# Editing a minibinder against an HPt domain-containing protein

The target is an HPt domain-containing protein from Planctomycetaceae, or possibly one domain of it.

Target sequence: MLNALENTPVRSAYCDDEDFQELIEMFVDGIEEKKQILSQTVCSEQIDQLQTLAHQLKGAGAGYGFHELSQLSAQLEEACKSEDRIEIAQQKELLLHHLSRVVV

Starting binder: SSLAEELLALVPEQFLRVFRRTFRNFVRRREGPDAEVDITETVEVDEDGILIIRLTSRIGEDEYIGEMHIDVDPNNTATVRGIRLYRRRRSSQ

Structure prediction before any mutation:
């Protein structure tokens, strides 16, 4: 079941830690490119590419304190491994929406 | 050169530059903006094959530690798995 779309900005768990600000900025600056690749990836034809991107976002999300991003990315990665096309499409849309809310 | 040094070469230099600057700022925020931060950098690979880059600075009774954990997969892709910055007290004298 798709959740009602949440509009609240998503910030790093480390967003109030001055020590992590430059690291967070470096990650967030790269998100727009990841969103474009993700949105352009056709889930029925490019499962391997989608899986690789999900894997990268899962790791990076954890490293930069975006834990929900990491969880959603893990769910997309697992859907890709299972080749479950309905789940892939659902998880891709959840992940895209989440990425659109990420801020410094 | 060791396996750790070979894997370190695959980490983008910008990551390392930002990590060192972040660590130095972490120490200076706690010791003062003029603190002399001498960094010892070590690298190792743990039992799971994760590259660990550790920065250490000792100032007075405190030891400051920064750790960056990096997964370097067979396709030479480096992904940060975790970053920790912390202080621990050296024993009282």
């Amino acid at each position: 079941m798709l959740n009602a779309l949440e509009n609240t900005p998503v910030r790093s768990a480390y967003c109030d830690d001055e020590d992590f600000q430059e690291l967070i900025e470096m990650f967030v600056d790269g998100i727009e490119e990841k969103k474009q690749i993700l949105s352009q990836t056709v889930c029925s034809e490019q499962i391997d590419q989608l899986q690789t991107l999900a894997h990268q976002l899962k790791g990076a999300g954890a490293g930069y304190g975006f834990h929900e991003l990491s969880q959603l990315s893990a769910q997309l990665e697992e859907a890709c491994k299972s080749e479950d096309r309905i789940e892939i499409a659902q998880q891709k849309e959840l992940l895209l929406h989440h990425l659109s809310r990420v801020v410094v | 050169s060791s396996l750790a040094e070979e894997l370190l070469a695959l980490v983008p230099e910008q990551f390392l530059r930002v990590f060192r600057r972040t660590f130095r700022n972490f120490v200076r925020r706690r010791e003062g903006p003029d603190a002399e931060v001498d960094i010892t950098e070590t690298v190792e690979v743990d039992e799971d094959g994760i590259l660990i880059i550790r920065l250490t600075s000792r100032i007075g009774e405190d030891e400051y530690i920064g750790e960056m954990h990096i997964d370097v997969d067979p396709n030479n892709t480096a992904t940060v798995r975790g970053i920790r910055l912390y202080r621990r007290r050296r024993s009282s004298q």

All structures and binding outcomes here are computed predictions, and none has been tested by experiment.

## Trial 1

If the binder receives Arg29Asn, does predicted binding suffer?

Prediction: Yes, it suffers.

Arg29, on the binder's second helix, forms salt bridges with the target's Glu18 and Asp19. The variant cannot be placed reliably, but a short, neutral asparagine presumably gives up that attraction. The starting binder remains the parent sequence, which changes only when a trial improves on it.

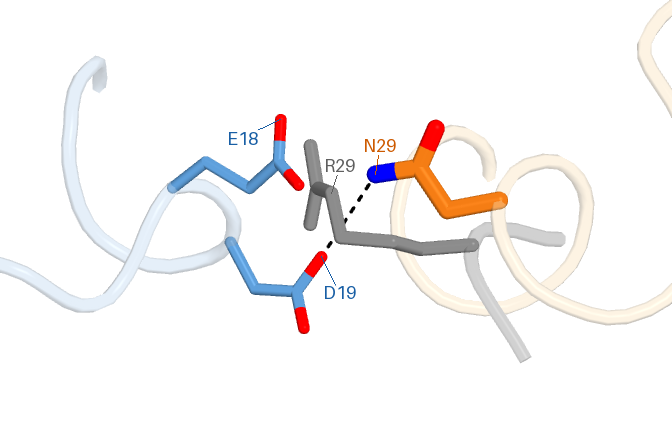
Arg29Asn, with the old side chain in gray, the new one in orange and the target's Glu18 and Asp19 in blue. These views use one predicted model apiece and draw its polar contacts as dashes; the description keeps to bonds found in a majority of the models.

## Trial 2

Is Leu85Phe predicted to be better, worse or a tie?

Prediction: Worse.

Leu85, on the binder's fourth strand, rests against the target's Phe20. A rigid ring may fit that space poorly, though there is no dependable model of the variant to check.

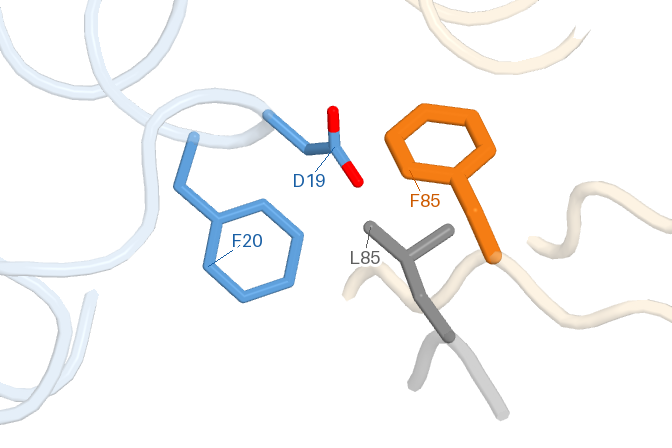
Leu85Phe beside the target's Asp19 and Phe20.

## Trial 3

What does Val18Gln do to predicted affinity?

Prediction: It lowers it.

Val18, on the second helix, nestles against the target's Glu22, Leu23 and Met26. The variant's placement is uncertain, but a longer, polar glutamine probably suits this largely greasy patch less well.

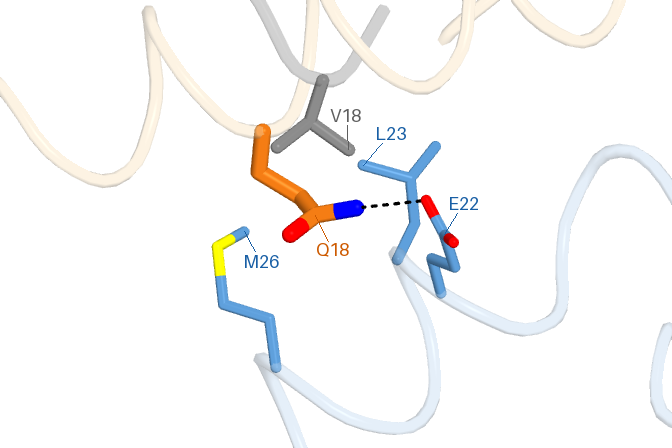
Val18Gln with the target's Glu22, Leu23 and Met26.

## Trial 4

True or false: relative to the parent sequence, Arg21His + Arg29His favors predicted binding?

Prediction: False; it disfavors binding.

Both helix arginines form salt bridges, Arg21 with the target's Glu22 and Arg29 with its Glu18 and Asp19. Histidine is shorter and mostly uncharged, so lost charge pairing is a plausible cause. No trustworthy complex emerges, and the two edits cannot be judged separately.

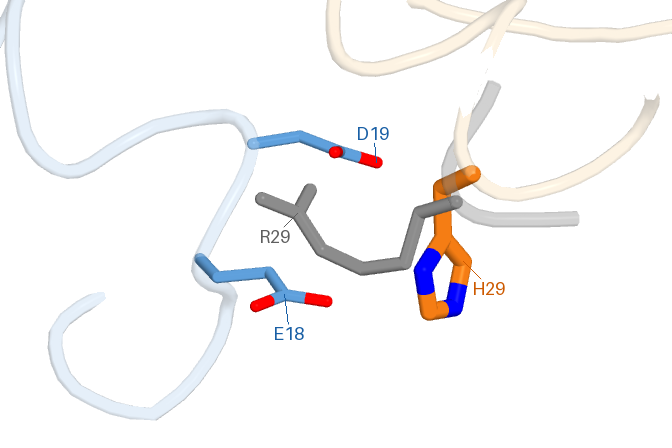
Arg29His near the target's Glu18 and Asp19.

## Trial 5

Is modelled binding enhanced by Arg81Val?

Prediction: Yes, greatly enhanced.

Arg81, on the fourth strand, only grazes the target's Gly59, Ala62 and Gly63, whereas valine settles against Gly59. These tiny residues leave the target helix exposed, and a compact side chain that favors strands probably lets the binder lie closer. Arg81Val joins the parent sequence.

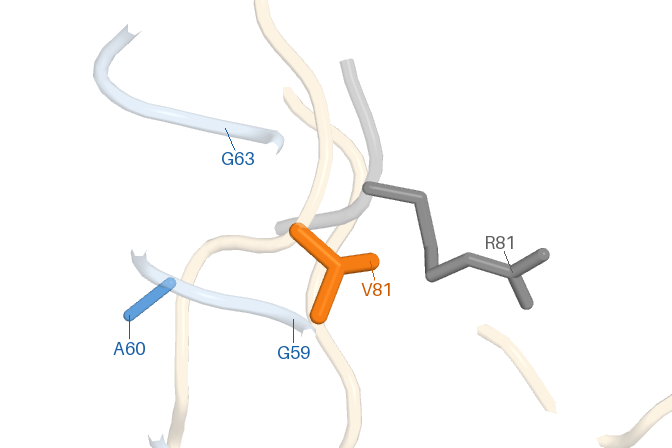
Arg81Val with the target's Gly59, Ala60 and Gly63.

## Trial 6

Does Arg30Tyr + Asp73Arg raise predicted binding?

Prediction: It doesn't; it lowers it sharply.

On the helix, Arg30's salt bridge to the target's Asp19 gives way to a tyrosine with no lasting contact. On the third strand, Asp73's hydrogen bond to the target's Gln56 is replaced by arginine leaning on its Thr52. The binder's Arg29 also shifts from the target's Glu18 to Asp17. Either edit, or both, could be responsible.

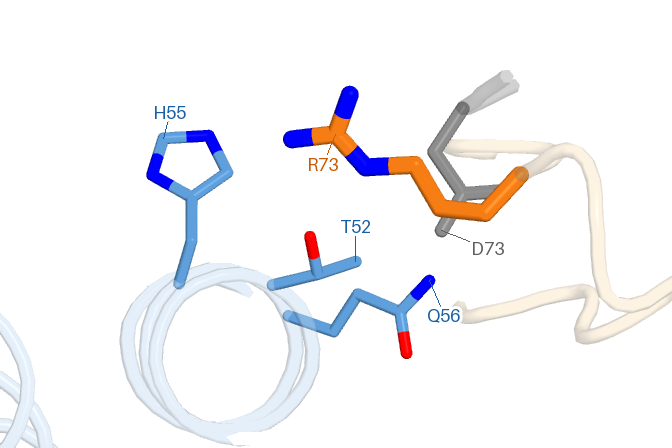
Asp73Arg with the target's Thr52, His55 and Gln56.

## Trial 7

If Asp71Glu is made, is binding expected to suffer?

Prediction: No, it improves.

Asp71, on the third strand, scarcely reaches the target's His55. Glutamate carries the same charge one carbon farther, lying against the histidine and hydrogen bonding to it, so reach probably explains the gain. The binder's Val81 also acquires a backbone hydrogen bond with the target's Gly63. Asp71Glu is carried forward.

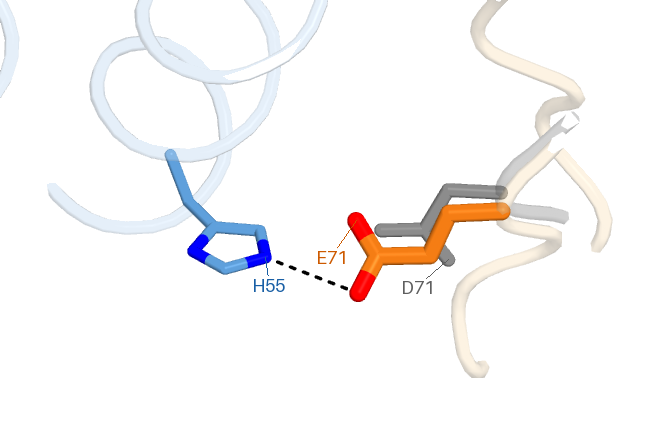
Asp71Glu beside the target's His55.

## Trial 8

Which tag fits Thr77Ile: better, worse or tie?

Prediction: Tie.

At this fourth-strand position, both side chains merely brush the target's Gln56, so the added hydrocarbon seems to find little to bury. The parent sequence keeps Thr77.

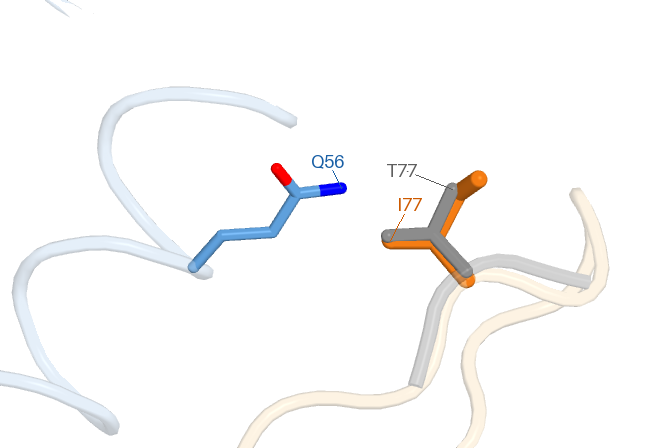
Thr77Ile near the target's Gln56.

## Trial 9

What happens to modelled affinity with Phe15Arg?

Prediction: It stays about the same.

Phe15, on the second helix, touches the target's Met26, and so does arginine, perhaps through its hydrocarbon stem. Elsewhere, the binder's Thr77 and Thr79 gain contacts with the target's Gln56 and Gly59, respectively, while its Gln14 leaves Met26 and Val81 loses its backbone hydrogen bond. These shifts may offset one another. Phe15 stays.

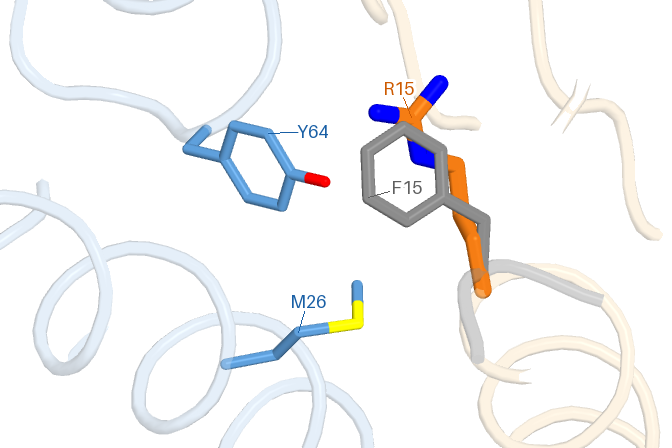
Phe15Arg with the target's Met26 and Tyr64.

## Trial 10

True or false: Thr22Tyr is expected to bind better than the parent sequence?

Prediction: False; it strongly disfavors binding.

Thr22, on the second helix, sits against the target's Leu23. Tyrosine instead reaches Asp17, Asp19 and Phe20, hydrogen bonding to Asp17, and the binder's Asn25 gains a hydrogen bond to Asp19. However, the binder's Phe26 loses Asp19 and its Arg29 loses Glu18. The bulky ring appears to disturb an arrangement worth more than the new contacts.

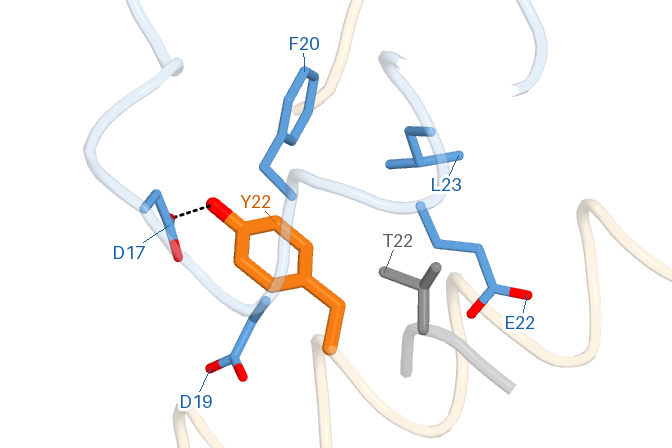
Thr22Tyr among the target's Asp17, Asp19, Phe20, Glu22 and Leu23.

## Trial 11

Does Thr22Arg + Leu85Tyr enhance computed binding?

Prediction: No, it is greatly diminished.

In the parent sequence, Thr22 meets the target's Leu23 and Leu85 meets its Phe20. The variant has no reliable placement. Crowding would fit the earlier results with larger residues at both positions, but neither edit is isolated here.

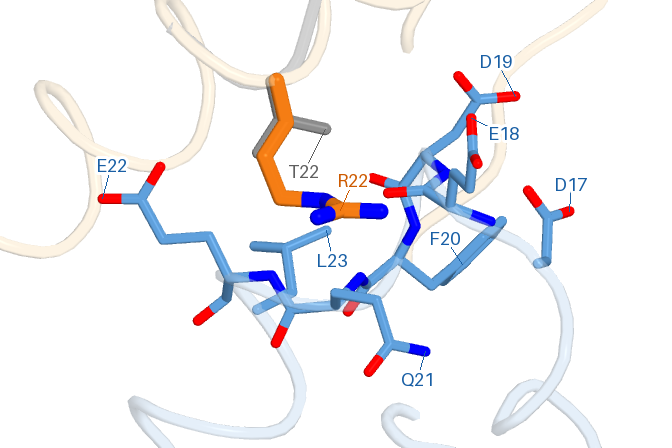
Thr22Arg, laid onto the parent sequence's pose, with target residues Asp17 through Leu23.

## Trial 12

Does Gln14Glu raise expected binding?

Prediction: It doesn't; binding is flat.

Both similarly shaped residues reach from the second helix to the target's Met26, so charge seems unimportant here. The binder's Val81 again loses its backbone hydrogen bond without evident cost. Gln14 is retained.

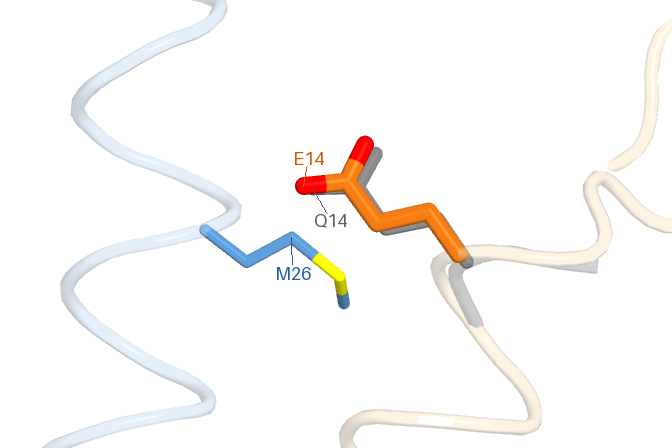
Gln14Glu beside the target's Met26.

## Trial 13

With Thr79Val, does computed binding suffer?

Prediction: Yes, it suffers.

Threonine and valine both lie against the target's Gln56 and Ala60 from the fourth strand, so the contacts do not explain the loss. Threonine's hydroxyl may suit this partly polar spot better than a methyl group.

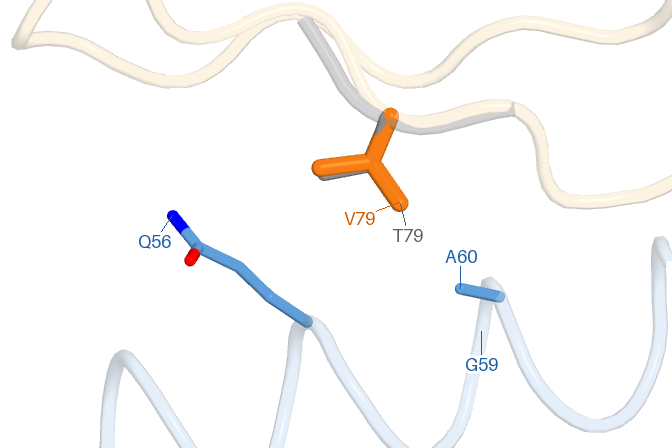
Thr79Val with the target's Gln56, Gly59 and Ala60.

## Trial 14

Is Phe15Ser + Arg29Leu better than, worse than or tied with the parent sequence?

Prediction: Worse.

Ser15 still touches the target's Met26. Leu29 still touches its Glu18 but cannot form the salt bridges to Glu18 and Asp19. The missing charge is a likely contributor, given Arg29Asn, although serine may share the blame.

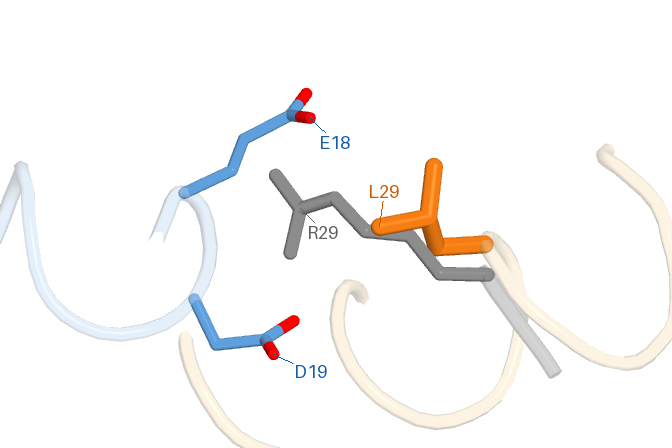
Arg29Leu with the target's Glu18 and Asp19.

## Trial 15

How does Arg29Tyr affect predicted affinity?

Prediction: It lowers it steeply.

Tyrosine keeps no stable hold on the target, where arginine pairs with Glu18 and Asp19. Every variant that replaces Arg29 fares worse, suggesting that this acidic patch favors a long, positive side chain.

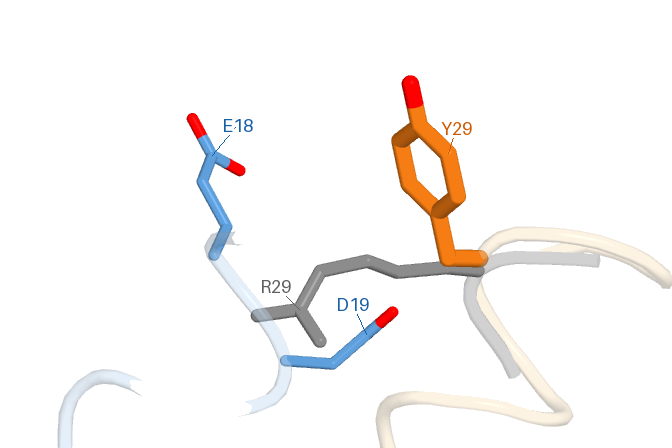
Arg29Tyr near the target's Glu18 and Asp19.

## Trial 16

True or false: Val81Ala improves on the parent sequence's modelled binding?

Prediction: False; binding is far worse.

Alanine only skims the target's Gly59, and the backbone hydrogen bond to Gly63 disappears, while one forms between the binder's Val80 and the target's Ala60. Trials 9 and 12 lose the Gly63 bond harmlessly, so reduced packing is the likelier cause. Arginine seems too large here and alanine too small.

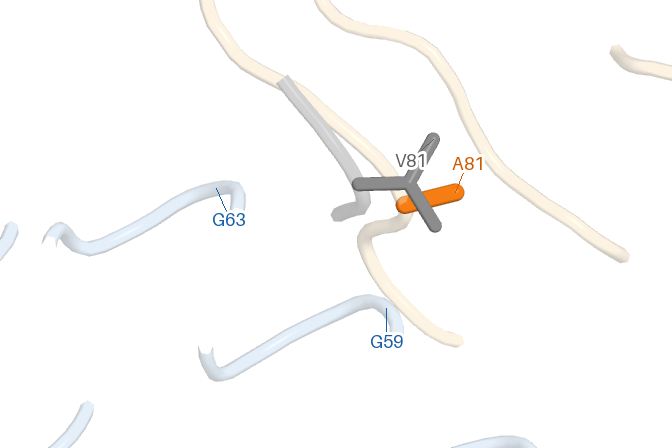
Val81Ala with the target's Gly59 and Gly63.

## Trial 17

Is predicted binding enhanced by Phe19Trp + Ile83Leu?

Prediction: Yes, enhanced.

Phe19, on the second helix, has no consistent target contact, but the larger tryptophan reaches the target's Leu23. On the fourth strand, Leu83 keeps isoleucine's contacts with the target's Leu23 and Tyr64 and gives up Phe20. Fuller burial of Leu23 may explain the gain, though neither edit is tested alone. Both are kept.

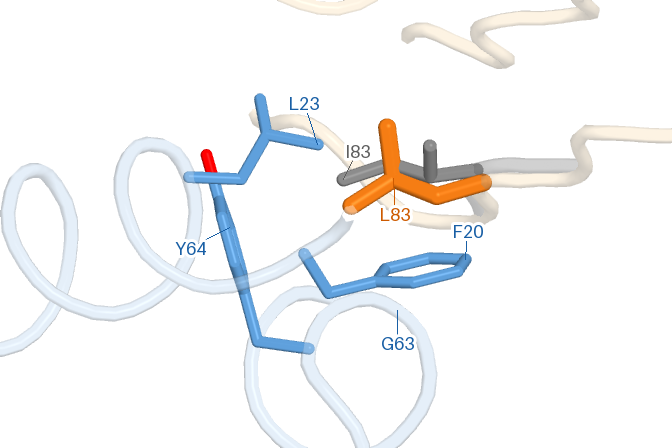
Ile83Leu with the target's Phe20, Leu23, Gly63 and Tyr64.

## What the target wants

The best design carries Phe19Trp + Asp71Glu + Arg81Val + Ile83Leu. Its interface is modelled with confidence, and it is predicted to bind far better than the starting binder.

Final binder: SSLAEELLALVPEQFLRVWRRTFRNFVRRREGPDAEVDITETVEVDEDGILIIRLTSRIGEDEYIGEMHIEVDPNNTATVVGLRLYRRRRSSQ

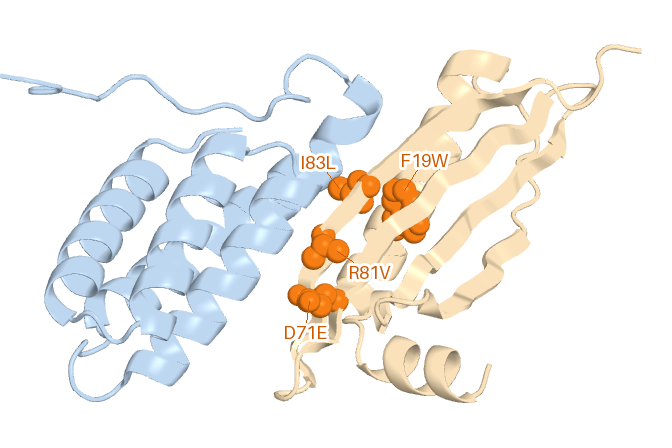
The final complex, with the target in pale blue, the binder in pale orange and side chains that differ from the start as orange spheres.

On the binder's helix, the predictions favor long, positive side chains facing the target's Glu18, Asp19 and Glu22. The case is clearest for Arg29, since Arg21 and Arg30 change only alongside other edits. Around the target's Phe20, Leu23 and Met26, they favor compact Val18 and Thr22, aliphatic Leu85, and the pair of Trp19 and Leu83.

On the binder's strands, they favor valine at 81 against the target's Gly59, glutamate at 71 to reach its His55, and threonine over valine at 79. Asp73 supplies a modelled hydrogen bond to the target's Gln56. Binder positions 14, 15 and 77 each tolerate the single edit tried.

The predictions argue against removing the charge at 29, adding bulk at 22 or 85, placing a longer polar residue at 18, or making 81 much larger or smaller than valine.